# Editing a helical minibinder against a DUF3331 protein

This site on a DUF3331 domain-containing protein from Burkholderiaceae posed a mixed chemical problem. A short helix carried acidic side chains right beside leucines and a valine, with aromatic residues on neighbouring strands. A binder had to cover the greasy surface while leaving the carboxylates either water or a polar partner. The structures were computed, and every verdict on binding came from their predicted interfaces rather than from measurement.

Target sequence: MFTLNTTETSNLPLRLLTQLVDAEISVLDYDGRHLWLRWVEPGRCHFGEQRWLLLTAKHDGYCILSGAPVRRGQPVFRPGGRPLPPNAGTMILPDQLEATLVDSLSTGP

Starting binder: HFDYEKALIALQEVIRDFIRELIEKVRRGGGVTKSEKKRLRALIDAKAKLEAEYYAEMREKGEPPAKKVKDLYEEIFNLLLELKREVDAQ

Computed backbone of the complex, before any changes:
Amino acid sequence: MFTLNTTETSNLPLRLLTQLVDAEISVLDYDGRHLWLRWVEPGRCHFGEQRWLLLTAKHDGYCILSGAPVRRGQPVFRPGGRPLPPNAGTMILPDQLEATLVDSLSTGP
Amino acid sequence: HFDYEKALIALQEVIRDFIRELIEKVRRGGGVTKSEKKRLRALIDAKAKLEAEYYAEMREKGEPPAKKVKDLYEEIFNLLLELKREVDAQ
């Protein structure tokens, strides 16, 4: 019987379930300034490591993790960098990421 | 007249302190209980509701969010990642 890769889950990455895009996303790290994600979107783009920035939403939209609405002016994580990547239009609400982190915690007795 | 800034900061400080307690517990060889996880999730959900109202208010006023709100947000996020690392290292 195989256990899931429990020894590998002692560190990041944190895999995220997405609602609005056909992408697999993993949280690799947060270095006190930037969020680092792996992004695999079959048939479109693949980033082994992509820097995401905490920015102000420029437009209304939706969080790709939860489908929760985003309003212009809210803080969001977005892909950073130049030239603009194919997924530059996506947003993650920080509170939805926090909820995912908490839900992922293993519990004891 | 409800003061969303004060309420959000107060809740952020509660969450920060709670996560710090959990980290210390896990570092001593303990674990996060199901009850503690449920409480932490409820606090995060309550914070999300206050954040939505606070940022809507700031957008309406044309004012930037308070520095303390931003600093506490970043601290809480870093502490959640640290808690996850500590739990996973068990």

The binder approached mainly with two helices. From helix 2, R41 and K47 formed salt bridges with target D103 and E98, respectively. From helix 3, Y73, F77 and L81 lay against a patch that included target Y30, L54 and L101.

## N78Q

The N78Q mutant performed about as well as the starting design in silico and was set aside. On helix 3, the asparagine had rested against target Y30. Glutamine carried the same amide one carbon farther out but only grazed target Y30, D31 and G32. Binder R85 picked up target L12, with no evident benefit.

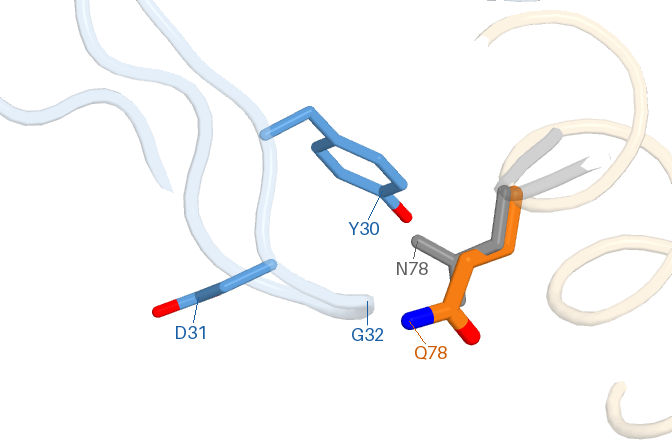
N78Q, with the old side chain in gray, the new one in orange, and target Y30, D31 and G32 in blue. In every panel, a dashed line is a polar contact in that particular model; the text counts only contacts that most of the models share.

## A89L

Placing A89L at the end of helix 3 made no appreciable difference in silico, and it was not kept. Alanine had brushed target S10, whereas leucine reached target L4. A contact so near the target's N terminus may have been too peripheral to matter.

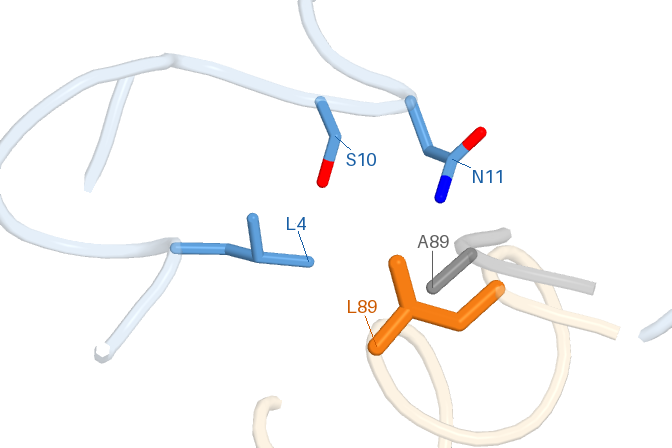
A89L beside target L4, S10 and N11.

## F77M and L81W

Together, F77M and L81W outperformed the starting binder in silico and gave the new working design. Both sat on helix 3, facing the hydrophobic patch. Like the phenylalanine before it, binder M77 contacted Y30, F77, L97 and E98 of the target, but it gave up L35 and L101 and added P94. W81 retained the leucine's contacts with target Y30 and L101 and extended to L14 and V27. Elsewhere, binder R59 met target R71.

The broad indole plausibly covered more nonpolar surface while the flexible methionine adapted beside it, although neither edit was tested alone.

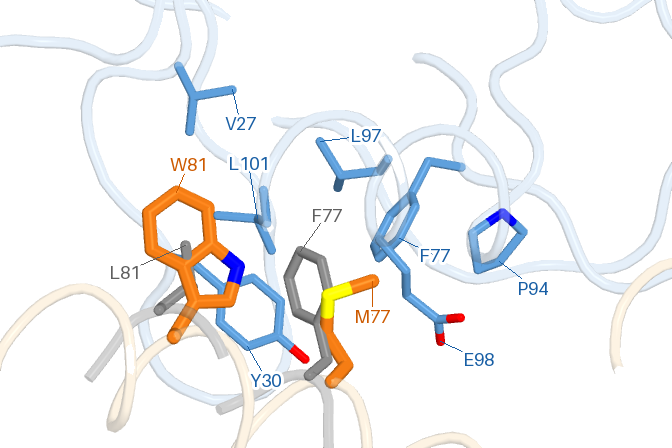
F77M and L81W among target V27, Y30, F77, P94, L97, E98 and L101.

## G31R

With G31R, the binder stayed level with the working design in silico, so glycine remained. This position, in the loop before helix 2, had lacked a consistent partner. Arginine hydrogen-bonded to the backbone of target T107 and lay against G108, but holding a long side chain against a probably mobile tail may have cost as much as it returned.

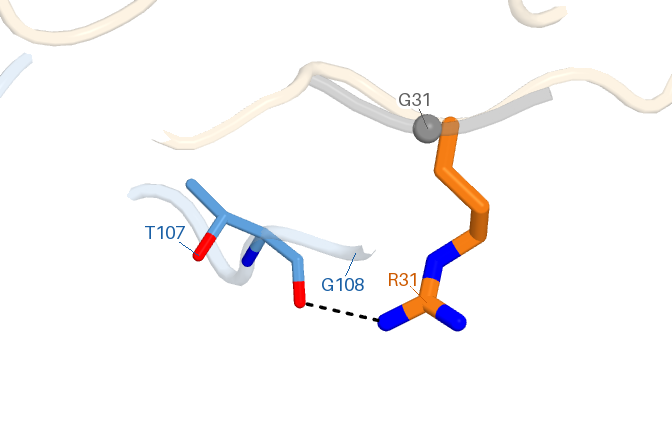
G31R near target T107 and G108.

## K84E

The charge reversal K84E underperformed severely in silico and was discarded. From helix 3, lysine had hydrogen-bonded to the side chain and backbone of target S104 and leaned on L105. The mutant could not be placed reliably, leaving its contacts unknown. A carboxylate cannot donate hydrogen bonds as lysine does, and it probably suited the C-terminal end of an acidic helix poorly.

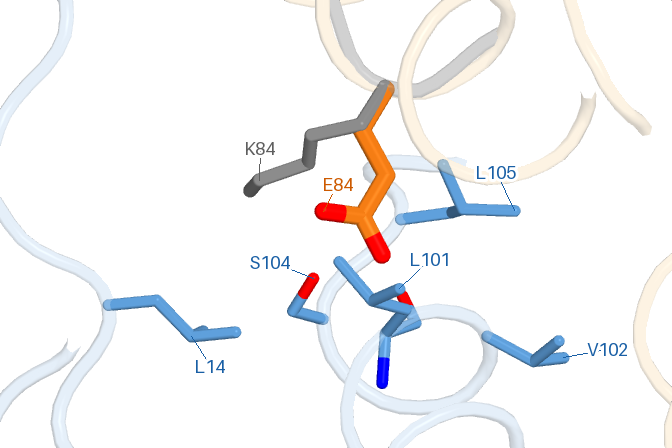
K84E laid onto the earlier design's pose, with target L14, L101, V102, S104 and L105.

## R59K

R59K neither outperformed nor underperformed the working design in silico, and arginine stayed. On helix 2, it had hydrogen-bonded to the backbone of target R72 while pressing against the similarly charged R71. Lysine merely skimmed R72, so the loss of a hydrogen bond may have been offset by reduced repulsion.

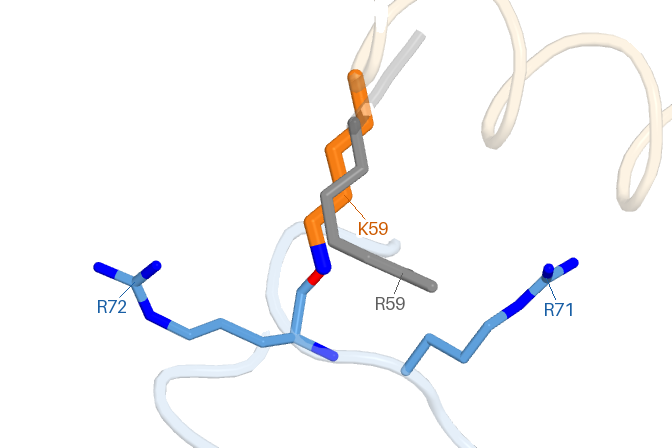
R59K alongside target R71 and R72.

## A48N and D88T

The mutant combining A48N and D88T underperformed in silico, and both edits were dropped. Position 48 on helix 2 still touched target D95, and position 88 on helix 3 still touched target N11. These unchanged contacts did not explain the decline.

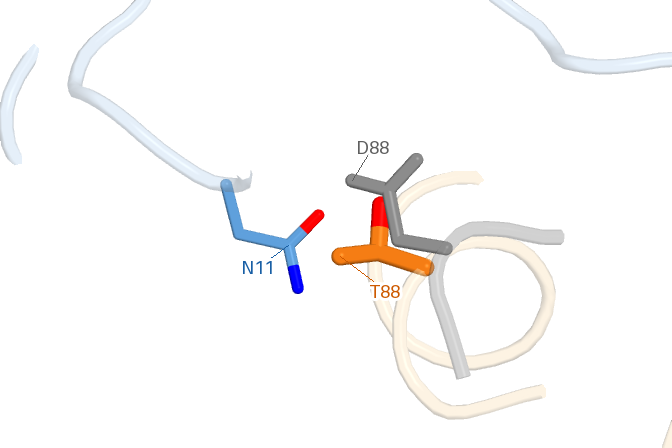
D88T next to target N11.

## R41V and W81Y

Pairing R41V with W81Y produced a mutant that underperformed by a wide margin in silico and went no further. Valine touched target V102 but gave up the arginine's salt bridge to D103 and its contact with A99. Tyrosine kept target Y30 while losing L14, V27 and L101.

New contacts from binder E74 to target R33 and from binder L80 to target V102 did not compensate. Both binder helices had lost interactions, so either edit could have been responsible.

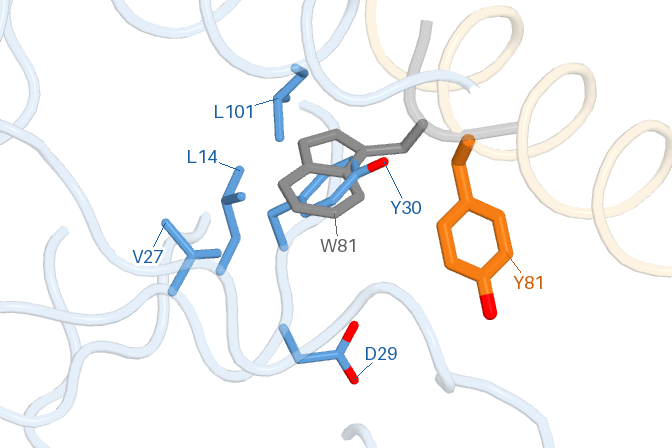
W81Y with target L14, V27, D29, Y30 and L101.

## V32S and I44R

In silico, V32S with I44R greatly underperformed the working design, which was retained. No dependable model of the complex emerged. Binder V32, in the loop, had made a backbone-to-backbone hydrogen bond with target G108, which serine could in principle preserve. I44 on helix 2 had packed against target E98. Arginine might seem a natural partner for that glutamate, but it may have been too long and polar for the space. The pairing left that explanation untested.

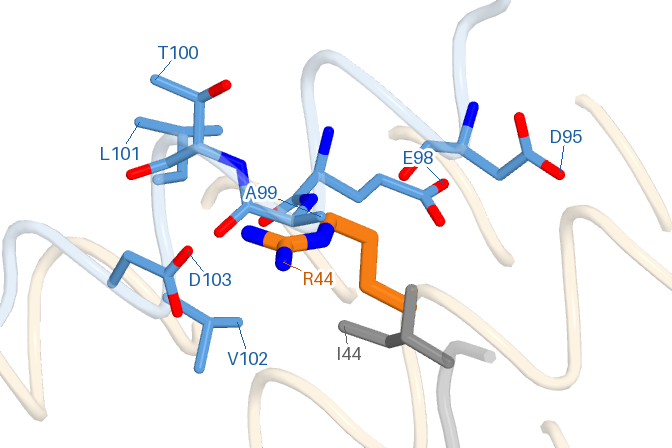
I44R superimposed on the earlier design's pose, with target D95 and E98 through D103.

## R41I and L83P

R41I and L83P together underperformed heavily in silico and were rejected. Here too, the binder's placement was uncertain. Isoleucine could not reproduce the arginine's salt bridge to target D103. Proline replaced a leucine that had rested on target L105 and, lacking a backbone amide hydrogen, probably distorted helix 3. Either change might have been enough.

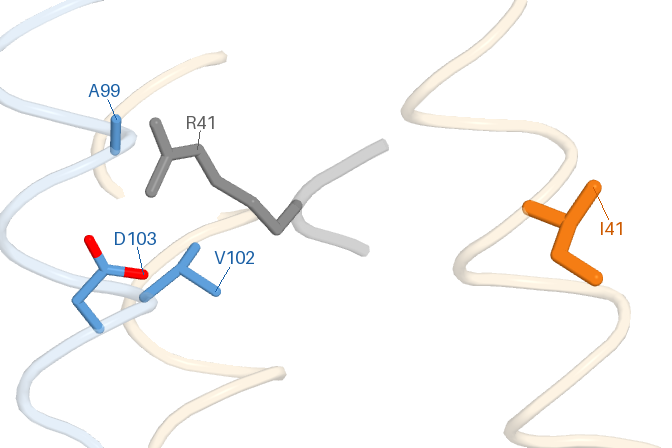
R41I mapped onto the earlier design's pose, beside target A99, V102 and D103.

## Y55E and N78M

The mutant carrying Y55E and N78M outperformed the working design in silico and replaced it. On helix 2, glutamate touched target P75 as tyrosine had. On helix 3, methionine settled against target Y30, which the asparagine had by then only grazed. Nearby, binder M77 gained target L101, and W81 gained target L28 and a hydrogen bond to D29. Binder R59 lost its packing against target R71, and K84 lost a hydrogen bond to target S104.

A nonpolar side chain at 78 may have tightened the hydrophobic cluster in a way glutamine had not, but its contribution could not be separated from that of Y55E.

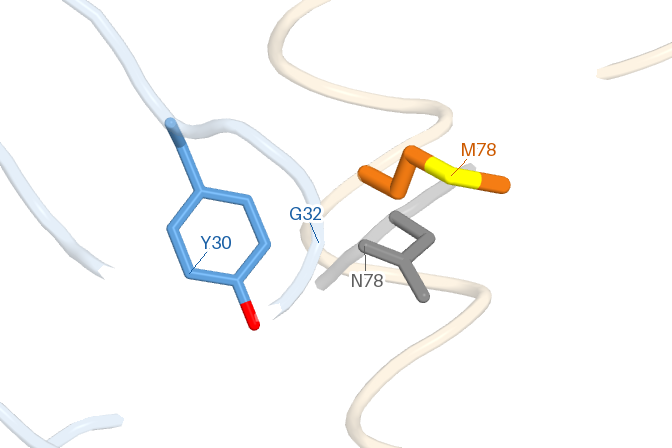
N78M beside target Y30 and G32.

## K34Y and A48Y

Two tyrosines on helix 2, K34Y and A48Y, underperformed in silico and were not carried forward. Position 34 remained in glancing contact with target T107. Where alanine had simply touched target D95, Y48 packed against D95 and A99 and hydrogen-bonded to their backbones. Binder R41 gained target V102, while E55 lost target P75.

Despite its added contacts, the ring may have nudged helix 2 out of position. A preference for a small residue at 48 would also fit A48N, though both mutants carried a second edit.

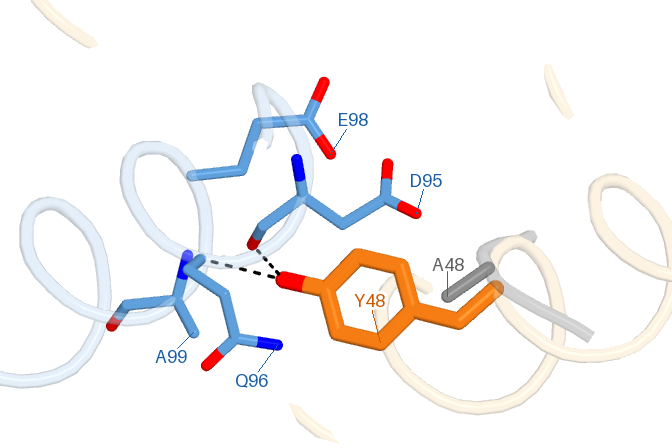
A48Y with target D95, Q96, E98 and A99.

## L40F and E55R

Combining L40F and E55R on helix 2 left performance essentially unchanged in silico, and neither was adopted. Phenylalanine kept the leucine's contact with target V102 and added L105, while arginine touched target P75 as glutamate had. Binder L80 took over target L101 from M77, and binder V87 gained target L105. The tolerated reversal suggested that negative charge at 55 was not essential.

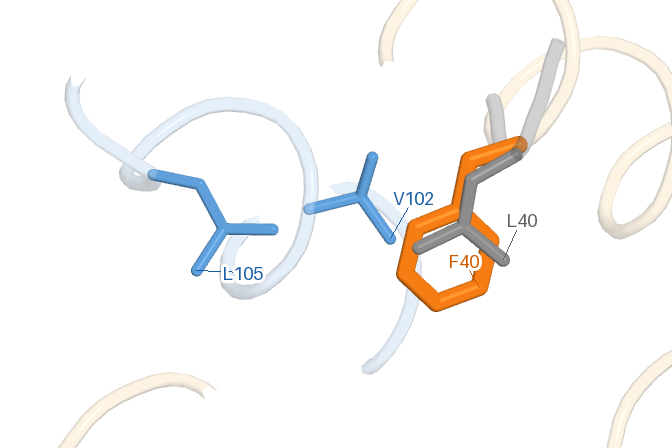
L40F near target V102 and L105.

## K47Q

On its own, K47Q outperformed the working design in silico and was incorporated. The lysine on helix 2 had formed a salt bridge with target E98. Glutamine instead hydrogen-bonded to both D95 and E98 and packed against D95.

Binder E51 no longer sat close to the like charge of target E98 and gained a hydrogen bond to target Q74. Binder E55 shifted from target P75 to R71 and Q74, and binder K84 lost a hydrogen bond to the backbone of target L12. A neutral amide spanning two acidic residues apparently suited this spot better than a single ion pair.

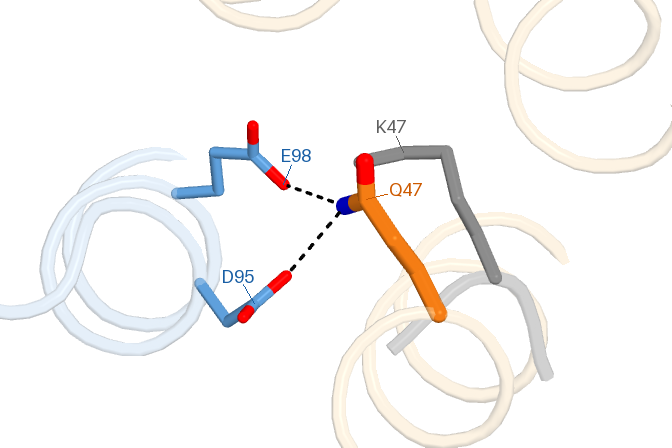
K47Q alongside target D95 and E98.

## Y73K and L80M

With Y73K and L80M on helix 3, the binder underperformed sharply in silico, so the working design stood. Tyrosine had covered target L54, P94 and D95 and hydrogen-bonded to D95. Lysine exchanged all of this for salt bridges to D95 and E98. M80 retained target L101 and V102 but lost E98.

Although binder M77 and R85 gained contacts, the hydrogen bonds from Q47 to target D95 and from E51 to target Q74 disappeared. The new ion pairs probably could not replace the aromatic packing and polar network, though L80M may have shared the blame.

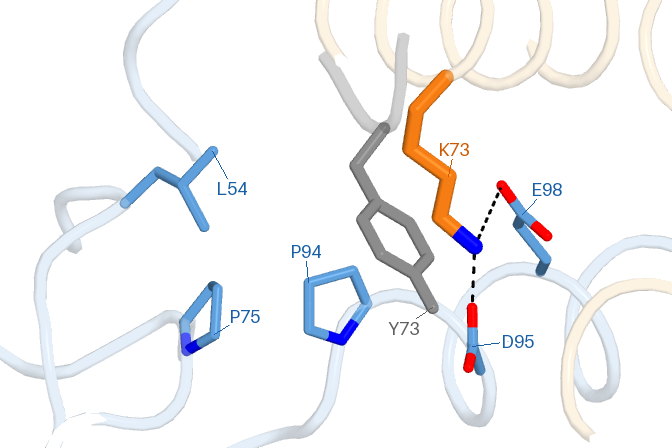
Y73K among target L54, P75, P94, D95 and E98.

## Q47Y and P65H

The Q47Y and P65H mutant underperformed drastically in silico and was abandoned. Its predicted placement was too uncertain to interpret. Tyrosine removed the amide that had linked target D95 and E98, and its ring may have crowded them. Binder P65 had only brushed target G73 and P75, but its rigidity could have shaped the loop between helices 2 and 3.

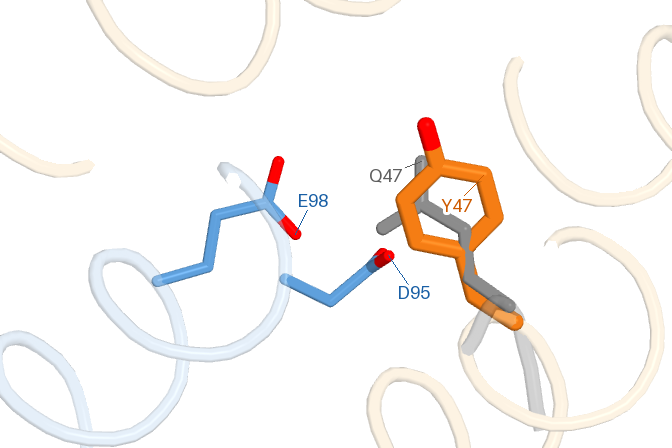
Q47Y overlaid on the earlier design's pose, with target D95 and E98.

## K47Q, Y55E, F77M, N78M and L81W combined

The best design carried these five edits and far outperformed the starting binder in silico, with a confidently predicted interface.

Final binder: HFDYEKALIALQEVIRDFIRELIEKVRRGGGVTKSEKKRLRALIDAQAKLEAEYEAEMREKGEPPAKKVKDLYEEIMMLLWELKREVDAQ

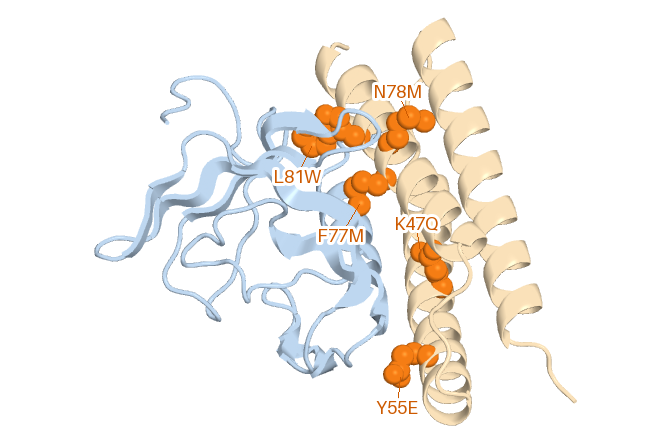
The whole final complex, with the target in pale blue, the binder in pale orange, and side chains that differ from the start as orange spheres.

## What the target wanted from a binder

The predictions favored broad hydrophobic coverage from binder helix 3. That meant a large aromatic at 81 reaching target L14, V27, Y30 and L101, flexible nonpolar residues at 77 and 78 around target Y30, and tyrosine at 73 over target L54 and P94. These preferences came largely from paired edits.

Along the target's acidic helix, the predictions favored a neutral hydrogen-bonding amide at binder position 47 and lysine over glutamate at 84, each supported by a single edit. Less directly, they favored arginine at 41 opposite target D103, an aliphatic residue at 44 and a small one at 48. Binder positions 31, 59 and 89 tolerated the edits tried without benefit.

The clearest thing to avoid for predicted binding was an acid at 84. Paired edits also argued against proline within helix 3, a smaller ring at 81, bulky rings at 47 or 48, and trading the packing residues at 44 or 73 for positive charges simply because target carboxylates lay nearby.